Editing a minibinder against Tenacibaculum TonB

The target was the energy transducer TonB from Tenacibaculum.

Target sequence: MKNIIRRVFILSLLFLTFSISSQNSKEVEIVDETVPFKFLEEVPVFPGCIGSKAEKKACLNKSMQLHIVKYFNIELAENLDLDPGKKRIYIQFKIDKKGLIEDVNVTAPHAKLKEESIRVIKLLPAMIPGKQKGVPVRVAYTLPITFKVKGKKRKNR

Starting binder: EYYIYLEFVDPEEYKNMSEEEREKLVKDFLEVAEKSGKIAYPYPEPDEDGNPYLLFRFVDPKKEQ

Predicted structure:
């Protein structure tokens, strides 16, 4: 009789320990508050974007492309003697909990294209911050600029 | 000649658009460029697989003068 009661008591303690471990592993692992754009419930709202969450997301992406059309001086690349072919600039940045741009990092085929990309991204307006479960969060965003170099510069021999 | 052409549209999205959708897309980009004081030249061309593909060249007329 006593051994059966003791075994049942030990099994109940193990279940309590299990529940505590499950809770702690979920809430203790805060490594980075930055949310990747594709997992975000509510994207940052670009000025003038309205409608549903889906419409605001499409509007944000379009507004980023139109921002490049407006401000990026692509003629700068024509003076860099880049080899023919497809080139890519990757502009990686965060939109913080206040909707402001931070942590701009650029991969580009030339330092002057990197400098121009940084200048252009810093011209982005303040946004309504992205939200996860109704709470403002930092959002990681990647903006590609793909271009094609055609022809060759004239060479002097 | 040495020219830079921008790819603003994801090639996968562009090739799956209707011709009407492609025409509207080009119109929208030309309008934004004009409002920004730039001249935009669309360059539709087939890609390596023969699919529709769109490039743009943008010119700032203040720098061309």
């Amino acid at each position: 009789m006593k051994n059966i009661i003791r075994r049942v008591f030990i099994l109940s303690l193990l279940f309590l320990t299990f529940s505590i471990s499950s809770q702690n592993s979920k809430e203790v692992e805060i490594v980075d508050e930055t949310v990747p754009f594709k997992f975000l419930e509510e994207v940052p709202v670009f000025p003038g974007c309205i409608g549903s969450k889906a419409e605001k997301k499409a509007c944000l992406n379009k507004s980023m492309q139109l921002h490049i059309v407006k401000y990026f001086n692509i003629e700068l690349a024509e003076n860099l003697d880049l080899d023919p072919g497809k080139k890519r600039i990757y502009i990686q940045f965060k939109i913080d909990k206040k909707g402001l741009i931070e942590d701009v990092n650029v991969t580009a085929p030339h330092a002057k294209l990197k400098e121009e990309s940084i200048r252009v991204i810093k011209l982005l307006p303040a946004m309504i911050p992205g939200k996860q479960k109704g709470v403002p969060v930092r959002v990681a965003y990647t903006l590609p600029i793909t271009f094609k170099v055609k022809g060759k510069k004239r060479k002097n021999r | 000649e040495y020219y830079i052409y921008l790819e603003f549209v994801d090639p996968e999205e562009y090739k799956n658009m209707s011709e009407e959708e492609r025409e509207k897309l080009v119109k929208d980009f030309l309008e934004v460029a004009e409002k920004s004081g730039k001249i935009a030249y669309p360059y539709p061309e087939p890609d390596e697989d023969g699919n529709p593909y769109l490039l743009f060249r943008f010119v700032d007329p203040k720098k061309e003068q």

Every structure and binding effect here was a model's prediction, and none was measured.

We began with Y2F+E7R, both in the binder's first strand. Y2 lay against the target's E78, D81, V149, K152 and K153 and hydrogen-bonded to its L82 backbone, while E7 paired with its T146 and formed a salt bridge to its K86. The modeled complex suggested that this mutant bound more loosely than the starting design. F2 touched only target A77, E78 and V149, and R7 held T146 but left K86 to the binder's E48. Either lost polar contact might have mattered.

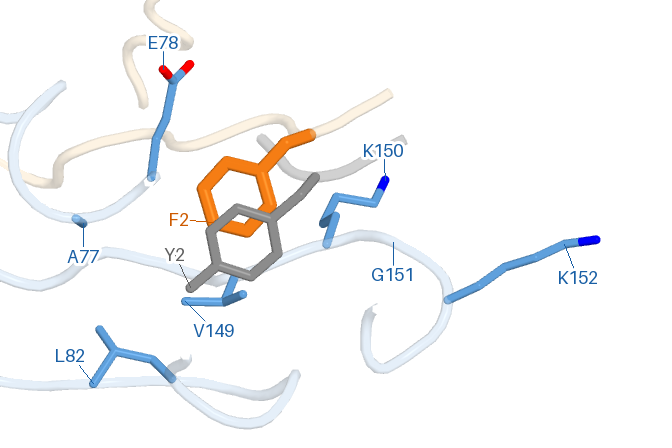
Y2F near target E78, L82 and V149, with the old side chain gray, the new one orange and target residues blue. Here and below, any dashes link polar atoms that lie close in one sampled model; some don't hold up in repeat predictions, and the text doesn't count them.

Next came V32K+E64K. V32, on the binder's second helix, rested on target L66 and V69, while E64 had no steady partner. With these swapped in, the binder ended up far weaker in the prediction. No reliable pose emerged, but a charge would plausibly sit badly on that greasy patch.

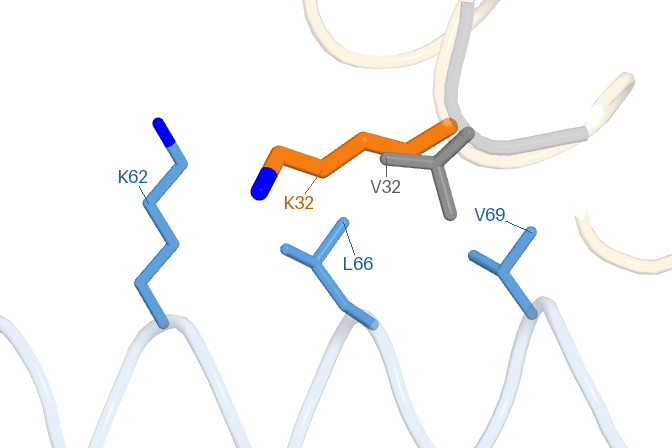
V32K overlaid on the earlier pose, near target K62, L66 and V69.

In I4T+V59I, the first strand's I4 nestled against target I74, A77, E78 and F147, and the third strand's V59 had no lasting contact. When these edits went in, predicted affinity fell. T4 kept the same partners and I59 grazed target E75, so the contacts did not explain the loss.

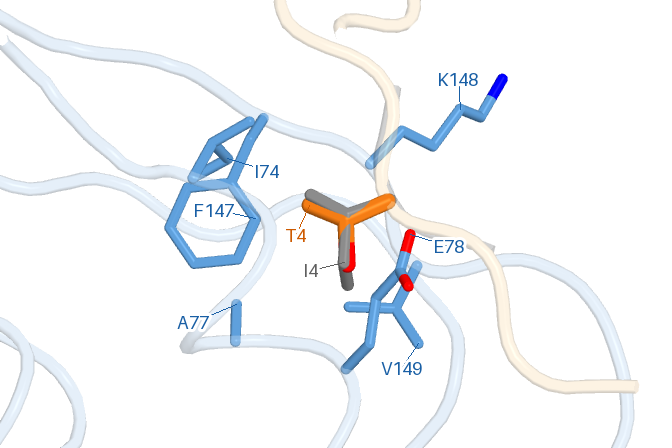
I4T among target I74, A77, E78 and F147.

K38V+K63R changed two loop lysines. K38 hydrogen-bonded to the backbone of target V69 and K70, and K63 had no regular partner. The predicted effect was weaker binding. The model could not place this mutant with confidence. Valine cannot make lysine's side-chain hydrogen bonds, which offered one possible reason.

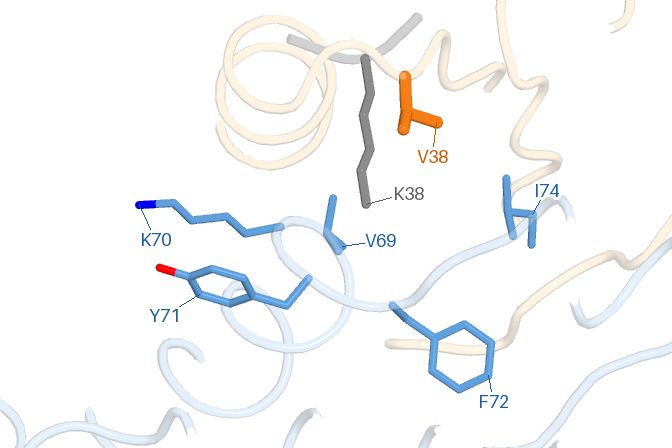
K38V beside target V69, K70 and Y71.

Y2V alone replaced the tyrosine that reached from target E78 to K153. The modeled complex suggested essentially unchanged binding, and the starting design remained the best design so far. V2 merely brushed target E78 and V149 through G151, so the tyrosine's broad contacts seemed dispensable.

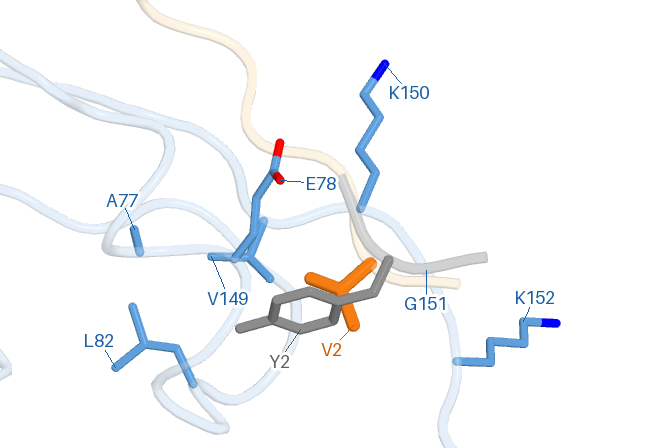
Y2V near target E78, V149, K150 and G151.

V32I+E45W altered the valine on target L66 and V69 and a loop glutamate that bridged to target K148 and K150. This pair left the binder weaker, by prediction. I32 touched only L66, and W45 skimmed K150 without either salt bridge. A poorer helix fit or the lost charge pairing could have been responsible.

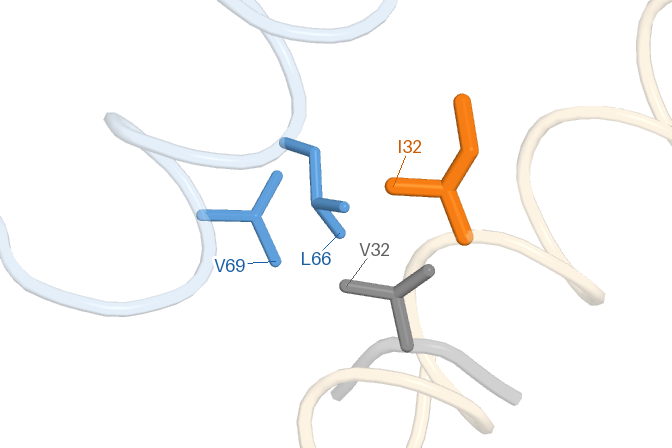
V32I beside target L66 and V69.

Then came Y3F+K38P. The binder's Y3 paired backbone to backbone with target K150, and K38 bonded to the target backbone at V69 and K70. With these edits, computed affinity fell steeply, and the pose was uncertain. Phenylalanine can preserve backbone pairing, so I suspected proline, which removes lysine's amine and constrains the loop, though neither edit was isolated.

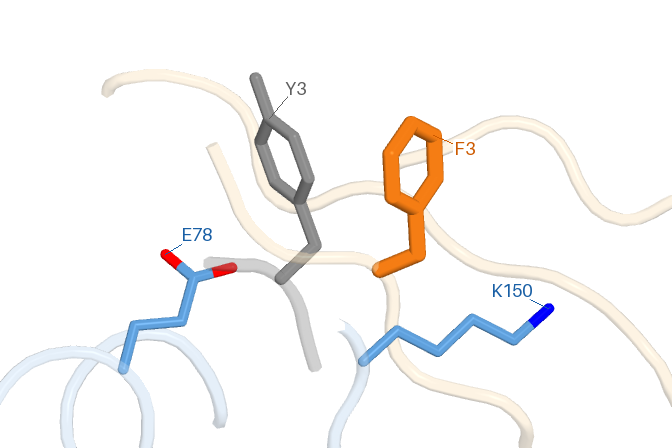
Y3F overlaid on the earlier pose, near target E78 and K150.

Y2M+S36D changed the tyrosine beside target V149 and a helix serine resting on target K70. The expected effect was weaker binding. There was no trustworthy pose to inspect. Since position 2 had tolerated valine, the aspartate was a suspect, despite the nearby positive charge.

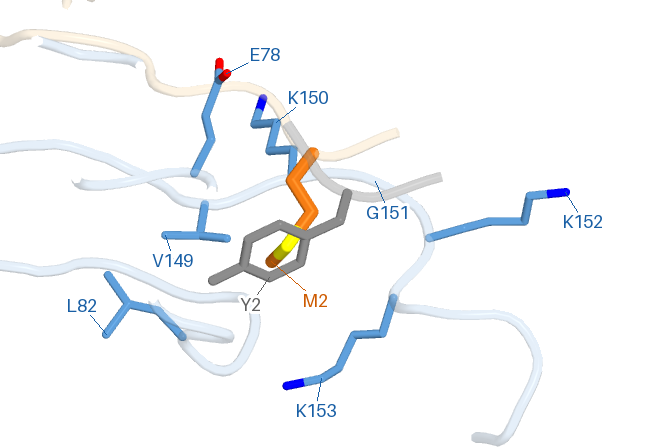
Y2M near target E78, L82, V149 and K152.

I4M+V32E edited two hydrophobic contacts, I4 against target I74, A77, E78 and F147, and V32 against target L66 and V69. The model predicted looser binding but settled on no convincing pose. Glutamate, like lysine earlier, might have been a poor match for the nonpolar surface facing position 32.

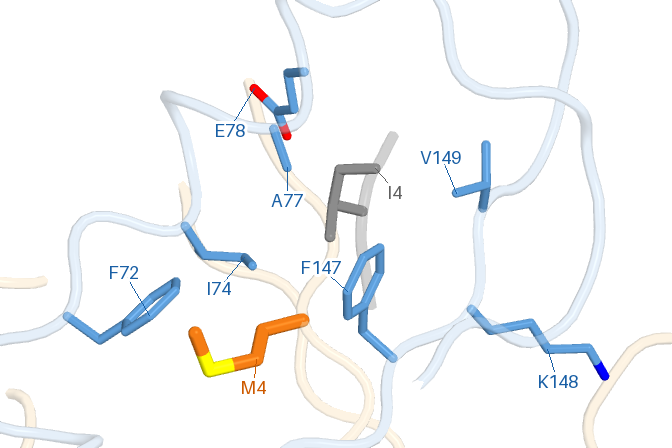
I4M overlaid on the earlier pose, near target I74, A77, E78 and F147.

I4M was then made alone, replacing the same isoleucine, whose backbone also hydrogen-bonded to target E78. The binder ended up weaker in the prediction. M4 retained only target I74 and lost that bond, so a long side chain apparently fitted poorly here.

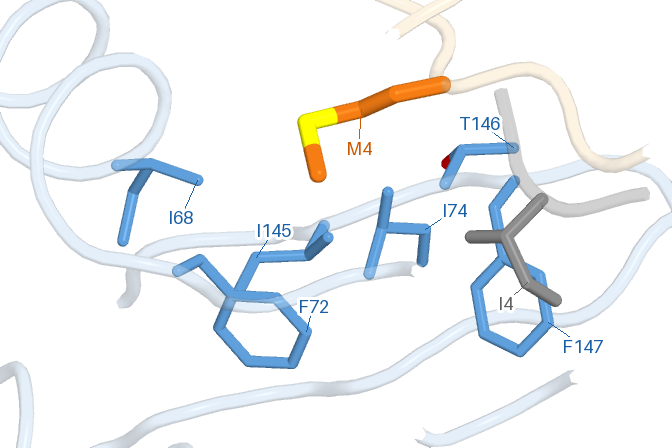
I4M near target F72, I74 and F147, with the old binder overlaid on the new pose.

I4A+F58A trimmed that isoleucine along with F58, a third-strand residue leaning on target V69. With both in place, predicted affinity rose, and this mutant became the best design so far. A4 kept target I74 and the backbone bond to E78, while A58 lightly touched V69 and I74. The binder's Y2 left target E78 and L82 for P84 and G151, and its Y3 picked up E78. Less bulk may have let the strands settle better, though neither alanine could be credited alone.

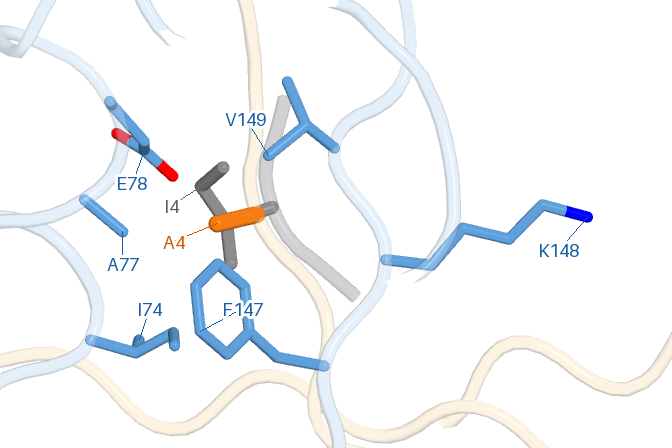
I4A among target I74, A77, E78 and F147.

On that new background, E1S replaced the binder's first residue, which only grazed target G151, K152 and K153. Binding was expected to be neither stronger nor weaker, and the edit was not kept. S1 rested on target K152, but a contact at a probably mobile chain end seemed worth little.

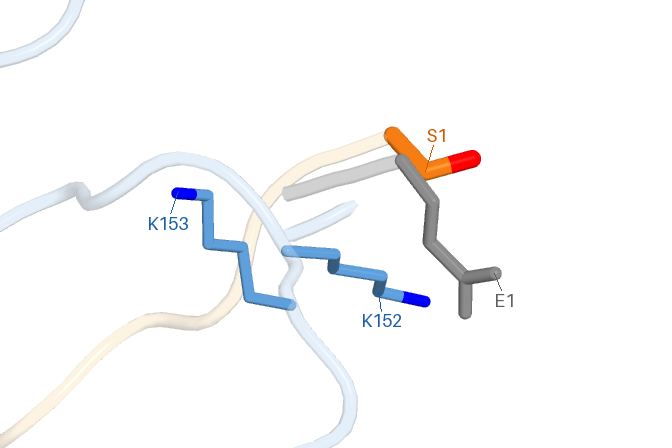
E1S beside target K152 and K153.

E1R+E45K reversed the charge of that terminal residue and of E45, which now bridged only to target K150. The modeled complex suggested binding much like the best design so far, so neither edit stayed. R1 formed a salt bridge with target E78, while K45 had no steady partner. The gain and loss may have cancelled, or both may have been minor.

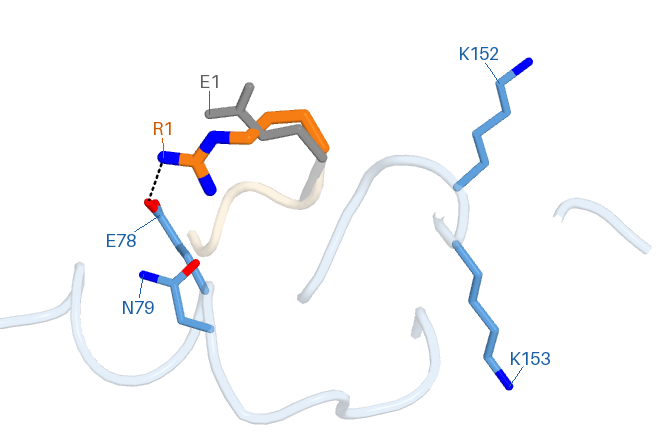
E1R near target E78, N79, K152 and K153.

F56I changed a third-strand phenylalanine that lay against target V69. With isoleucine swapped in, the binder ended up stronger in the prediction and became the best design so far. I56 scarcely reached V69, so added contact was not the explanation. Perhaps the smaller, beta-branched residue suited the strand or eased crowding.

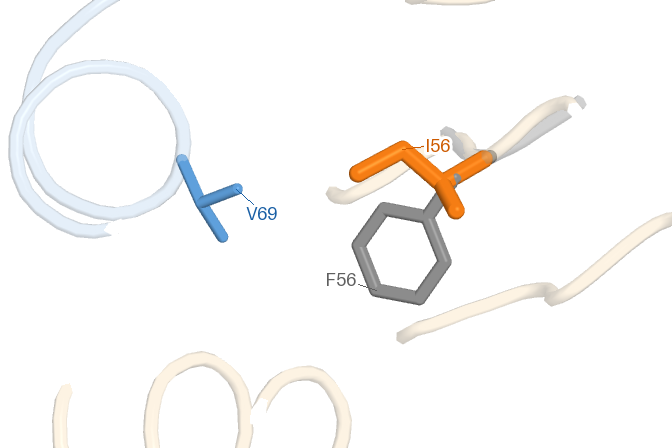
F56I beside target V69.

L6I+D28E followed. The first strand's L6 touched target I68 and I74, and the second helix's D28 formed a salt bridge with target K62. When these went in, computed affinity rose, and both were carried forward. I6 met target F72, I74 and I145, while the longer E28 kept K62 and also reached L66. The binder's F8 moved from target L66 to I68, and its E7 lost target K86. Better nonpolar packing at either edited site could have driven the gain.

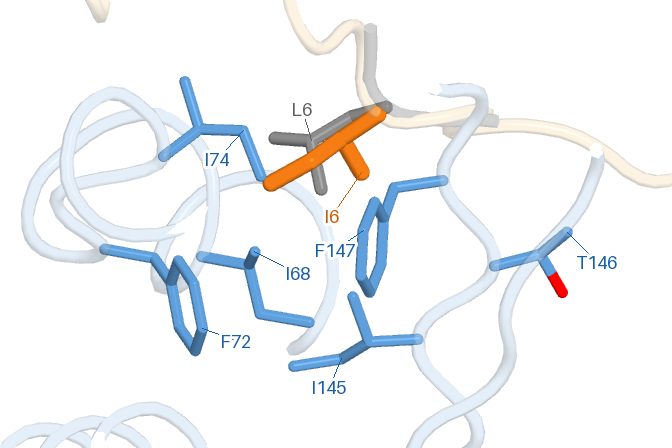
L6I among target I68, F72, I74 and I145.

In K38Y+V59G, the binder's K38 had been resting on target K70 and Y71, and its V59 on target E75. The predicted effect was much weaker binding than that of the best design so far. The pose shifted, with Y38 bonding to the backbone of target F72 and I74 and the G59 backbone to E75. A4 lost its bond to target E78, and I6 lost target F72. The new bonds apparently did not repay the displacement, and glycine may also have loosened the strand.

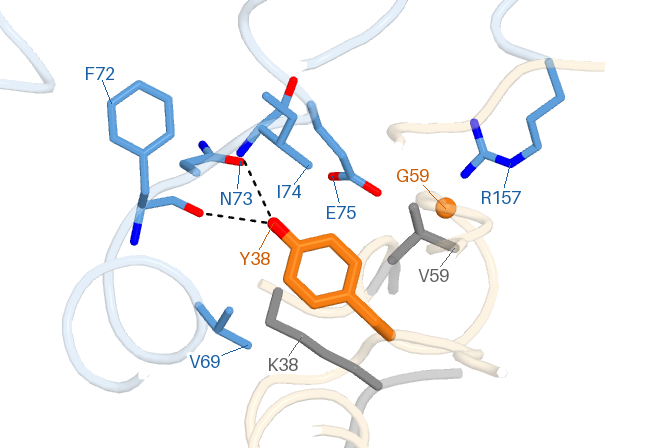
K38Y+V59G near target F72, I74 and E75, with the old binder overlaid on the new pose.

The best design overall carried I4A+L6I+D28E+F56I+F58A. It had a confidently modeled interface and was predicted to bind far better than the start.

Final binder: EYYAYIEFVDPEEYKNMSEEEREKLVKEFLEVAEKSGKIAYPYPEPDEDGNPYLLIRAVDPKKEQ

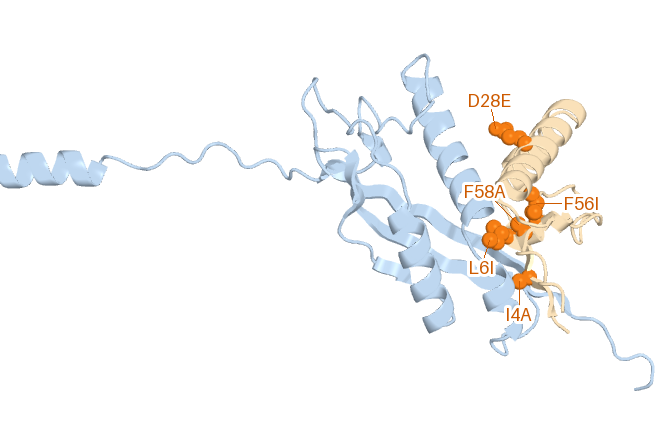
The final complex, with the target pale blue, the binder pale orange and the changed side chains as orange spheres.

So what did this target want? The predictions favored a binder strand pairing through positions 3, 5 and 7 with target K150, K148 and T146. Beside target I74, they favored alanine at 4 and isoleucine at 6, with smaller side chains replacing the phenylalanines at 56 and 58, though only F56I was tested alone. The binder's F8, F29 and V32 supplied nonpolar cover around target V69, and its E28 answered the charge of target K62. Positions 1 and 2 tolerated some change.

The predictions argued against methionine at binder position 4. They also favored keeping V32 and K38, since every mutant replacing either fared worse, although each carried a second edit. Above all, they favored fit over bulk, because smaller side chains sometimes did better while touching less of the target.